Student: The binder is a nanobody covering a mostly helical surface of its target, an AAA domain-containing protein. I number residues sequentially along each chain, not by an antibody scheme.

Target: MYDEAQELPLVWNKLLDYVQTSMGKRPDVQGMLFLVGVQELGRGNQFFSKEEKQDLMHIAICKVLSFSGYYELEFVDQDGWPHWKNIKKLPFLNILSQETLLKMHIIEYFRQEVLGDDFEQEIGYYPNEL

Starting binder: QVQLVESGGALVQPGGSLRLSCAASGFTLSLVNVRWYRQAPGKEREWVAGMLRIGGFTSYEDSVKGRFTISRDDARNTVYLQMNSLKPEDTAVYYCNVMKGRDYWGQGTQVTVSS

Modelled complex:
């Protein structure tokens, strides 16, 4: 995970640039979680109801926070929706710190589940460059 | 070596349809974001549509929403732009583009919509 105080804003903005150039507009945190949810559901680009969008947001949050052990995948139902179990209490965080937690984990999702070893090259961010 | 080759550009009447193709070689197209751009005479190149690697999510510039559809054929390693209800203002050279370490562009394909 990138250091939250010093590198996070740089990496986050590079990741948003990466998405924006192919999406045509710059996503916020909610937009990034939506993209994660769409990938985790695995149904591609389709219409989602208001309730389904809320469910996509939930599965996205569970998936990204699972990297730090807060959630564990329990099962995937017959419609392909993953079901997550909370297994570690989330810390009490103010709104800014909650957003920072999500950003760090969304970045890790793109590193592990989307871009792999090419992450730095694809988003144009190289840690420890002075 | 990474290559992109566009094809399918033509002269069509307003209201007509075309399907552009962008054949990729040297990499797997489903592992990158893919974008379509166009450049009209005397204008800057502008983004038209994109397909994200994440989720296969597609997005379109407002003036083409509902008329253009981006799709991908993984077996042929090819991305398409289906263009329906074409208007004279869609006249441009169309380019496909990927970012794989650096930007790669095809040579472009000319689309001309005239009455």
């Amino acid at each position: 995970m990138y250091d939250e105080a010093q590198e996070l804003p740089l990496v986050w903005n590079k990741l948003l640039d990466y998405v924006q150039t192919s999406m045509g507009k710059r996503p916020d945190v909610q937009g990034m979680l939506f993209l994660v949810g769409v990938q985790e559901l695995g149904r591609g680009n389709q219409f989602f109801s208001k309730e389904e969008k809320q469910d996509l947001m939930h599965i996205a949050i569970c998936k990204v926070l699972s990297f730090s052990g807060y959630y564990e995948l329990e099962f995937v139902d017959q419609d392909g929706w993953p079901h997550w179990k909370n297994i570690k209490k989330l810390p009490f965080l103010n709104i800014l710190s909650q957003e920072t937690l999500l950003k760090m984990h969304i970045i890790e999702y793109f590193r592990q589940e989307v871009l792999g070893d090419d992450f730095e090259q694809e988003i144009g961010y190289y840690p420890n460059e002075l | 070596q990474v290559q992109l080759v566009e094809s399918g550009g033509a002269l069509v009447q307003p209201g007509g349809s075309l399907r552009l193709s962008c054949a990729a070689s040297g990499f797997t197209l489903s592992l990158v974001n893919v974008r379509w751009y166009r450049q009209a005479p005397g204008k800057e190149r502008e983004w038209v549509a994109g397909m994200l690697r994440i989720g296969g999510f597609t997005s379109y510039e407002d003036s083409v929403k509902g008329r253009f559809t981006i799709s991908r054929d993984d077996a042929r390693n090819t991305v398409y732009l289906q263009m329906n209800s074409l208007k004279p203002e869609d006249t441009a050279v169309y380019y496909c583009n990927v970012m794989k370490g650096r930007d790669y562009w095809g040579q472009g394909t000319q689309v001309t919509v005239s009455s």

How do they meet?

Tutor: The binder's CDR2 loop lays Leu52, Ile54 and Phe57 on a hydrophobic patch that includes target Val19, Met23, Phe34, Leu35, Phe110 and Val114. From CDR1, Asn33 and Arg35 hydrogen-bond to the target helix bearing Tyr18, Thr21 and Ser22, with framework Trp47 resting alongside. All the structures and binding changes we discuss are computed, not measured.

Student: Would you keep or drop a binder mutant with asparagine in place of Ser59?

Tutor: Keep it; predicted binding improves, so it becomes the best design so far. Both residues at this CDR2 position lie against target Met23 and hydrogen-bond to its backbone. Elsewhere, binder Phe57 gains contact with target Asn45, while binder Leu52 and Ile54 lose touch with target Ser22 and Val36, respectively. These shifts don't clearly explain the gain.

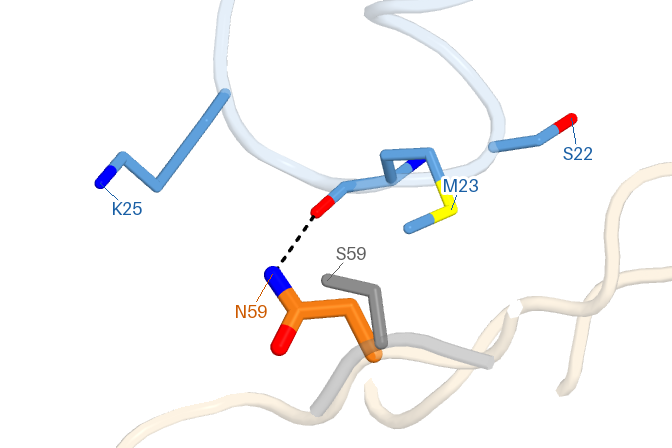
Asparagine (orange) in place of Ser59 (gray), with target Ser22, Met23 and Lys25 (blue). Throughout, dashed lines are the polar contacts of just the one model drawn; a bond that most other predictions lack is treated as absent in the text.

Student: Can leucine in place of Arg53 make it out-bind the best design so far?

Tutor: No, it is predicted to fall far short. Arg53, in CDR2, touches target Val114 and Leu115 and hydrogen-bonds to the Val114 backbone. The mutant has no reliable placement on the target, perhaps because leucine's side chain cannot donate that bond.

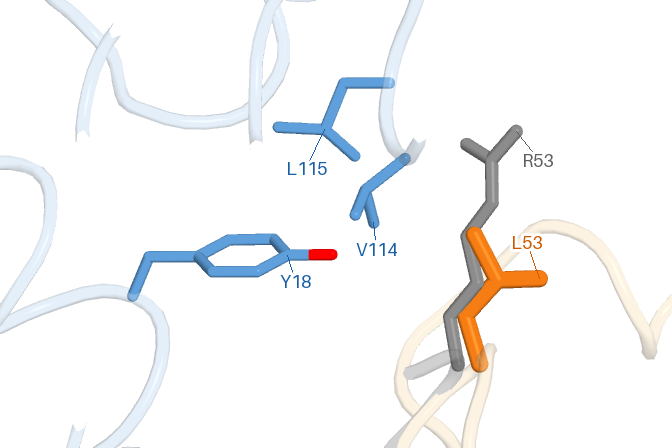
Leucine in place of Arg53, overlaid on the earlier pose, with target Tyr18, Val114 and Leu115.

Student: With glycine in place of Lys100, does the binder hold on any differently?

Tutor: Yes, it loses much of its predicted hold, and no dependable pose emerges. Lys100, in CDR3, only grazes target Asp118, Gln121 and Glu122, so direct contacts explain little. Its positive charge may complement that acidic stretch, or glycine may make the loop too flexible.

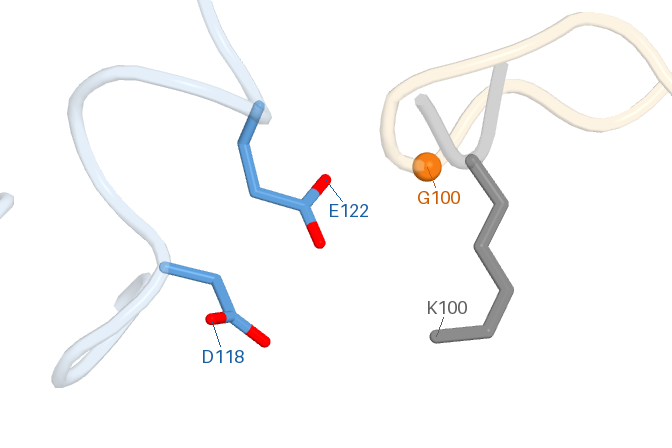
Glycine in place of Lys100, with target Asp118 and Glu122.

Student: Does methionine in place of Asn59 make binding tighter or looser?

Tutor: Far looser, by prediction. Asn59 hydrogen-bonds to the backbone of target Met23, whereas the mutant cannot be placed with confidence. Serine makes that bond too, which suggests the site suits a small polar side chain.

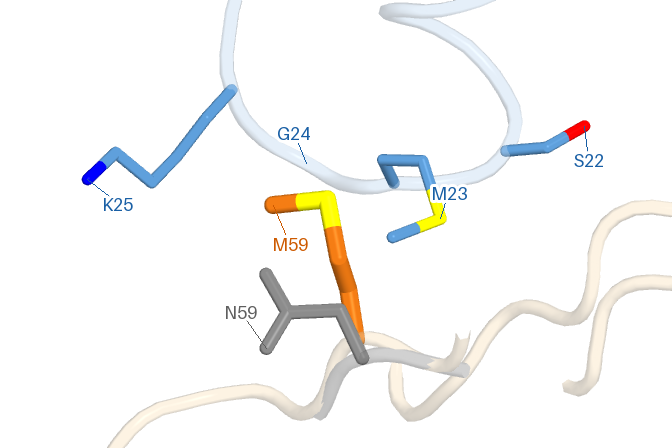
Methionine in place of Asn59, overlaid on the earlier pose, with target Ser22 through Lys25.

Student: Say we put asparagine in place of Phe57. Gain, loss or no real change?

Tutor: A large predicted loss. The CDR2 ring lies against target Met23, Phe34, Leu35, Val38 and Asn45, and without it the binder's position is uncertain. A short polar amide is probably a poor cover for this largely greasy surface.

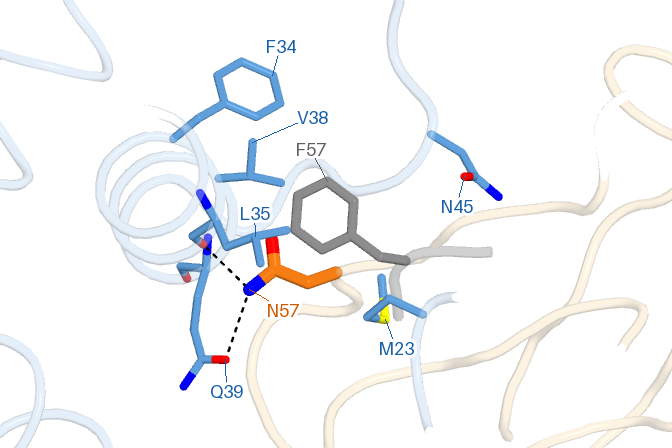
Asparagine in place of Phe57, with target Met23, Phe34, Leu35 and Val38.

Student: Would you keep or drop proline in place of Gly55?

Tutor: Drop it; computed binding suffers badly. The backbone of Gly55, in CDR2, hydrogen-bonds to target Gln39, and the mutant finds no convincing pose. Proline lacks an amide hydrogen and restricts backbone angles, either of which could disrupt that arrangement.

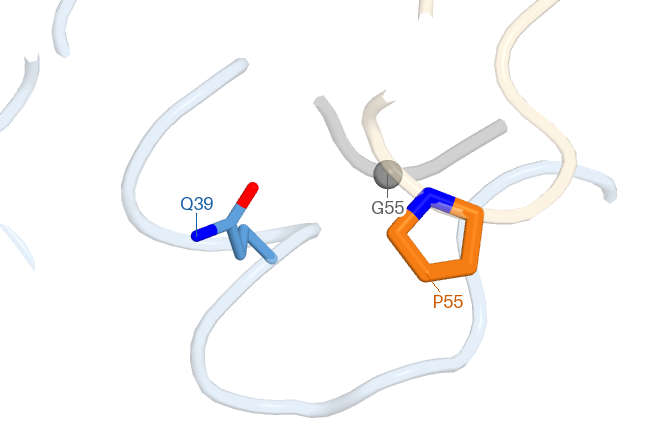
Proline in place of Gly55, with target Gln39.

Student: Can a mutant with lysine in place of Arg35 beat the best design so far?

Tutor: No, its predicted binding is far weaker. Arg35 sits against target Thr21 and Ser22 and hydrogen-bonds to both, while the mutant has no trustworthy pose. Lysine keeps the charge, so arginine's reach and its several hydrogen-bond donors are likely what matter.

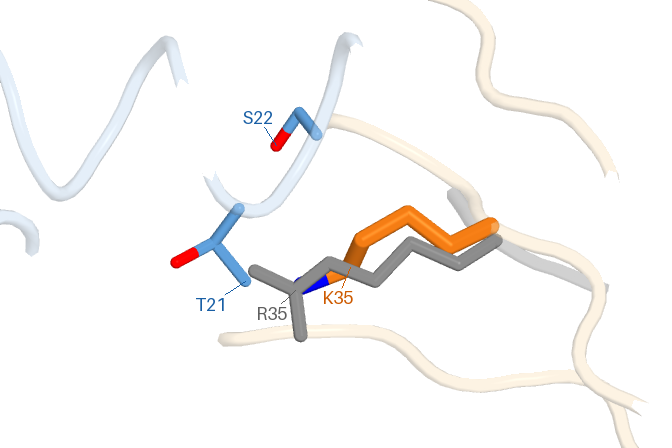
Lysine in place of Arg35, with target Thr21 and Ser22.

Student: If we put methionine in place of Phe57, does the hold change?

Tutor: Yes, it is predicted to hold on better, and Met57 joins Asn59 in the best design so far. Methionine keeps the contacts with target Phe34, Leu35, Val38 and Asn45 but gives up Met23, and binder Ile54 regains target Val36. Taken with the asparagine result, this suggests the site needs hydrophobic bulk, and that a flexible chain fits better than a ring.

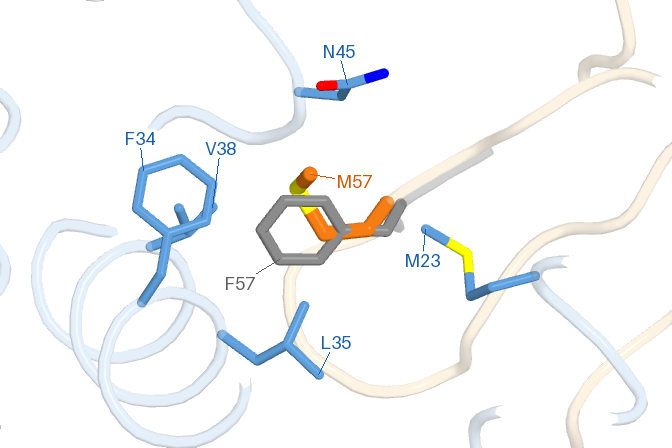
Methionine in place of Phe57, with target Met23, Phe34, Leu35, Val38 and Asn45.

Student: Is binding tighter or looser with alanine in place of Gly56?

Tutor: Much looser, as modelled. Gly56, in CDR2, just brushes target Asn45. Alanine meets target Gln39 and Gly42, its backbone hydrogen-bonds to Gln39, and the whole binder shifts. Binder Arg53 and Met57 gain contacts, but Arg35 loses its bond to target Thr21, and Asn33 and Leu52 stop nestling against target Tyr18 and Val19. In this version of the loop, the methyl seems to trade away valuable contacts.

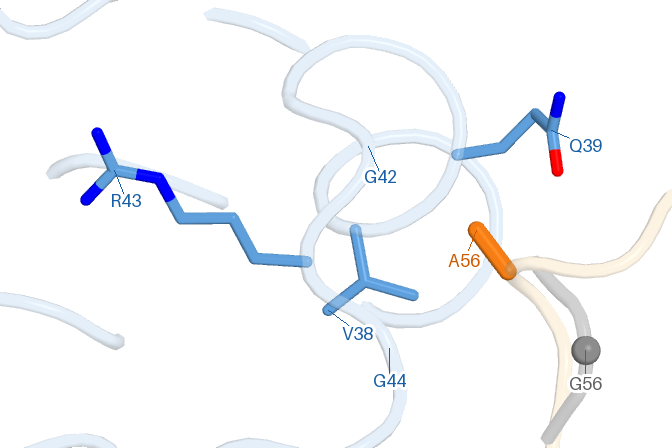
Alanine in place of Gly56, with target Val38, Gln39 and Gly42 through Gly44.

Student: Suppose we use isoleucine in place of Asn59. Gain, loss or no real change?

Tutor: A heavy loss in predicted binding, with no clear pose. Isoleucine's side chain cannot reproduce asparagine's hydrogen bond to the backbone of target Met23. As with methionine, a nonpolar residue appears ill-suited here.

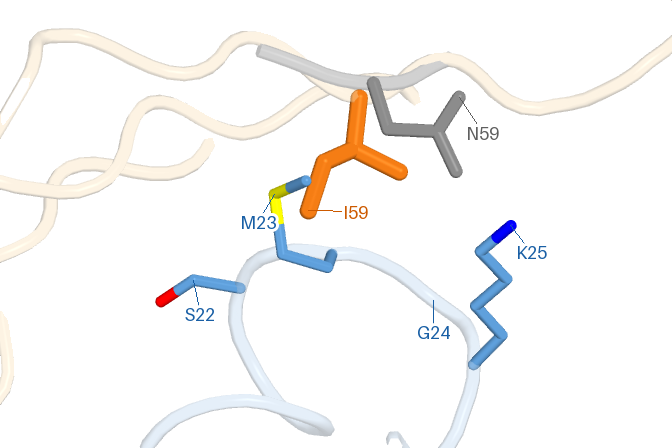
Isoleucine in place of Asn59, overlaid on the earlier pose, with target Ser22 through Lys25.

Student: Is valine in place of Asn33 an edit to keep or drop?

Tutor: Drop it; expected binding falls sharply. Asn33 lies against target Tyr18 and Ser22, hydrogen-bonding to both side chains and to the Tyr18 backbone. Valine has no polar group to sustain that network, which may be why the mutant lacks a reliable pose.

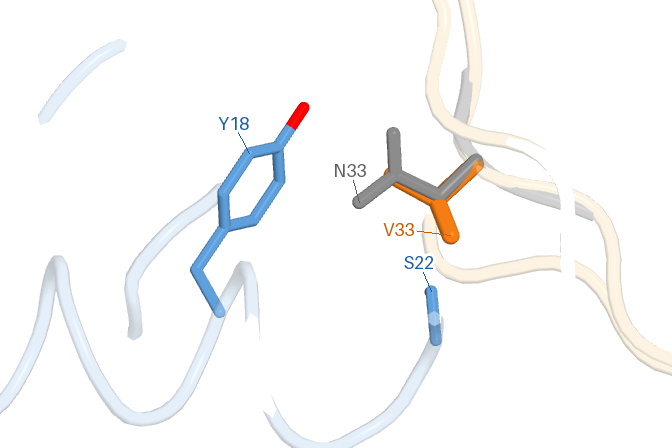
Valine in place of Asn33, overlaid on the earlier pose, with target Tyr18 and Ser22.

Student: Take valine in place of Asn33, tyrosine in place of Arg53 and threonine in place of Gly55. Can that mutant out-bind the best design so far?

Tutor: No, the prediction puts it far behind. The original residues hydrogen-bond to target Tyr18, Ser22, Val114 and Gln39. The mutant sits differently, with Val33 against target Gln54 and His58, Tyr53 against target Ile95, and Thr55 touching target Val29 and bonding to Gln30. New contacts need not mean a better interface. Valine is already harmful alone, but the other edits' shares can't be separated.

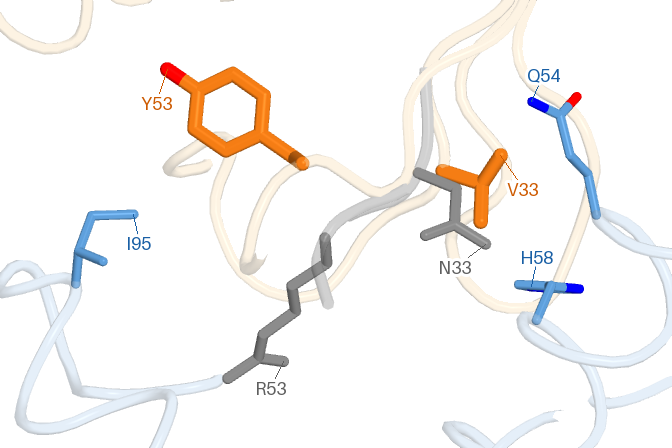
Valine in place of Asn33 and tyrosine in place of Arg53, with the old binder overlaid on the new pose beside target Gln54, His58 and Ile95.

Student: With alanine in place of Gly55, alanine in place of Gly56 and lysine in place of Met99, does the binder hold on any differently?

Tutor: Yes, its predicted hold improves, and all three edits enter the best design so far. Ala55 keeps the backbone bond to target Gln39 and adds packing against Val38 and Gln39. Like their predecessors, Ala56 only skims target Asn45, and Lys99, in CDR3, only skims target Glu122. Binder Met57 loses contact with Asn45. The new packing may help, as may a positive charge near glutamate, but no edit can take sole credit. Ala56 is harmful alone, so its effect seems to depend on context.

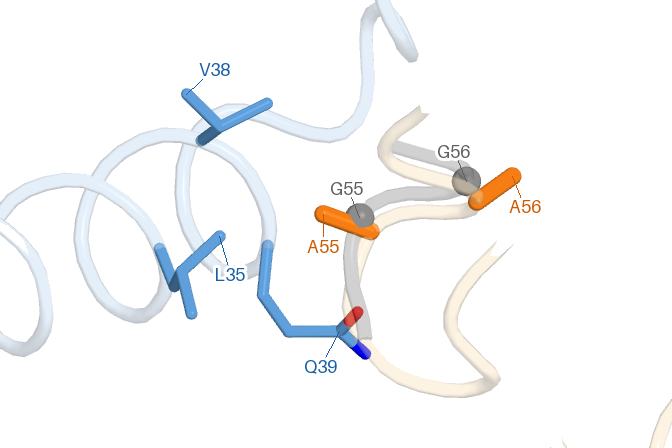
Alanines in place of Gly55 and Gly56, with target Leu35, Val38 and Gln39.

Student: Is binding tighter or looser with asparagine in place of Arg35, valine in place of Leu52 and proline in place of Ile54?

Tutor: Far looser, the prediction says. Asn35 still bonds to target Ser22 and now reaches Thr21 at its backbone. Val52 keeps target Val19 but trades Met23 and Leu35 for Ser22, while Pro54 keeps target Phe110 and Val114 but loses Leu35 and Gln39. Binder Asn33 and Trp47 also lose hydrogen bonds to target Ser22. Uncovering Leu35 plausibly contributes, though no edit is isolated.

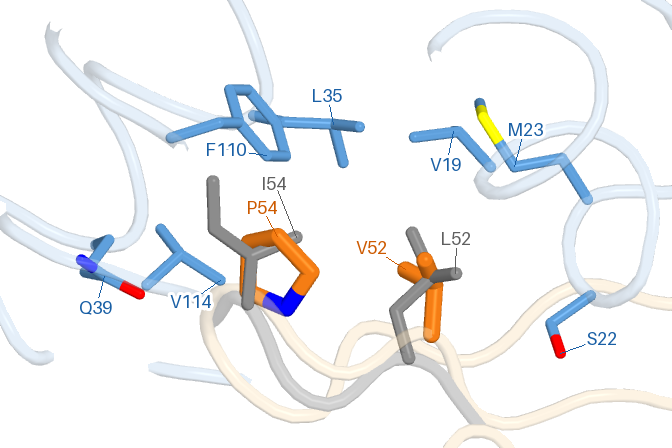
Proline in place of Ile54 and valine in place of Leu52, with target Val19, Met23, Leu35, Phe110 and Val114.

Student: Say we combine phenylalanine in place of Leu52, tyrosine in place of Arg53 and serine in place of Asn59. Gain, loss or no real change?

Tutor: A large computed loss, with no credible pose. Leu52 fits against target Val19, Met23 and Leu35, where a ring may be too bulky. Arg53 now forms a salt bridge with target Asp118, which tyrosine cannot make, and serine undoes the earlier gain beside target Met23. Any of these could contribute.

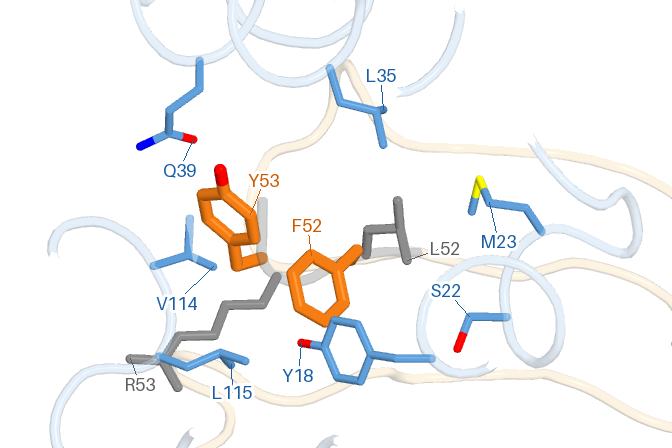
Phenylalanine in place of Leu52 and tyrosine in place of Arg53, overlaid on the earlier pose, with target Met23, Leu35, Val114 and Leu115.

Student: Would you keep or drop tyrosine in place of Arg35?

Tutor: Drop it; predicted binding suffers greatly, and the mutant's placement is unresolved. A rigid ring with a single hydroxyl probably cannot match arginine's hydrogen bonds to both Thr21 and Ser22 on the target.

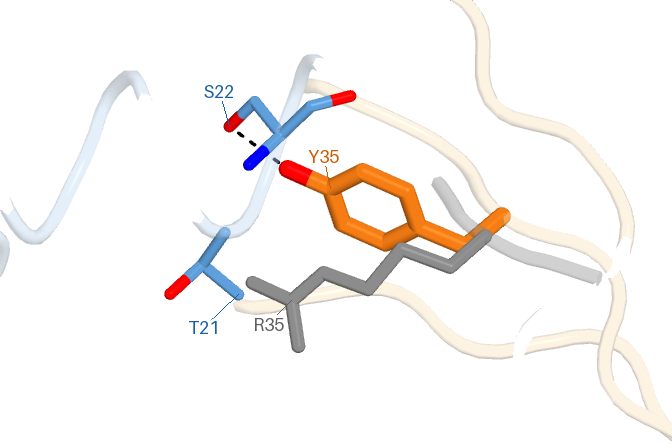
Tyrosine in place of Arg35, with target Thr21 and Ser22.

Student: Can a mutant with isoleucine in place of Val34 out-bind the best design so far?

Tutor: No, it is predicted to tie, so valine stays. Neither residue at this CDR1 position makes steady contact with the target, which may be why the edit is tolerated, although binder Asn33 loses its bond to target Ser22.

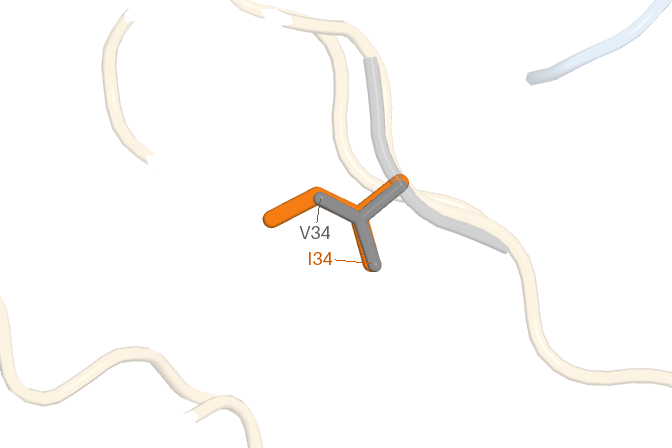
Isoleucine in place of Val34, with no target residue close enough to draw.

Student: If we put histidine in place of Arg35, does the hold change?

Tutor: Yes, the modelled hold is far weaker, and no firm pose appears. Histidine is shorter and mostly uncharged, so it probably cannot bridge target Thr21 and Ser22 as arginine does.

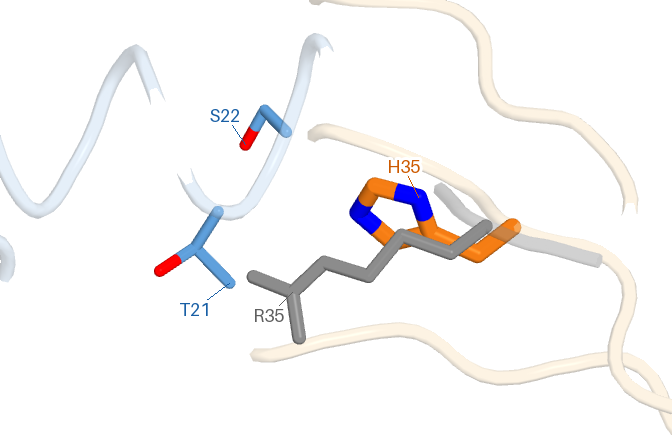
Histidine in place of Arg35, with target Thr21 and Ser22.

Student: Which design is best overall?

Tutor: The one carrying Ala55, Ala56, Met57, Asn59 and Lys99. It is predicted to bind far better than the starting binder, and its interface is modelled with confidence.

Final binder: QVQLVESGGALVQPGGSLRLSCAASGFTLSLVNVRWYRQAPGKEREWVAGMLRIAAMTNYEDSVKGRFTISRDDARNTVYLQMNSLKPEDTAVYYCNVKKGRDYWGQGTQVTVSS

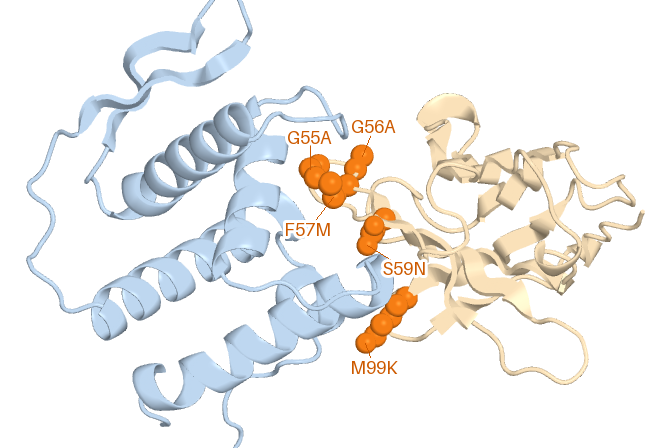
The final complex, with the target pale blue, the binder pale orange and side chains that differ from the start as orange spheres.

Student: What does this target want from a binder?

Tutor: The predictions favor a hydrophobic center with polar anchors around it. Binder Leu52, Ile54 and Met57 all meet target Leu35 and cover its nonpolar neighbors, while the small Ala55 touches target Val38 and keeps a backbone bond to Gln39.

Around that center, they favor binder Asn33 and Arg35 for hydrogen bonds to target Tyr18, Thr21 and Ser22, and Trp47 over target Ser22 through Gly24. Binder position 59 prefers a small polar residue, with asparagine the best of those tried, facing the backbone of target Met23. Binder Arg53 serves target Val114 and Asp118, and Lys100 is worth keeping near the acidic stretch despite its light contact.

They disfavor nonpolar residues at binder positions 33, 53 and 59, every tried replacement for Arg35, proline at 55, a short polar side chain at 57, and alanine at 56 without its companion edits.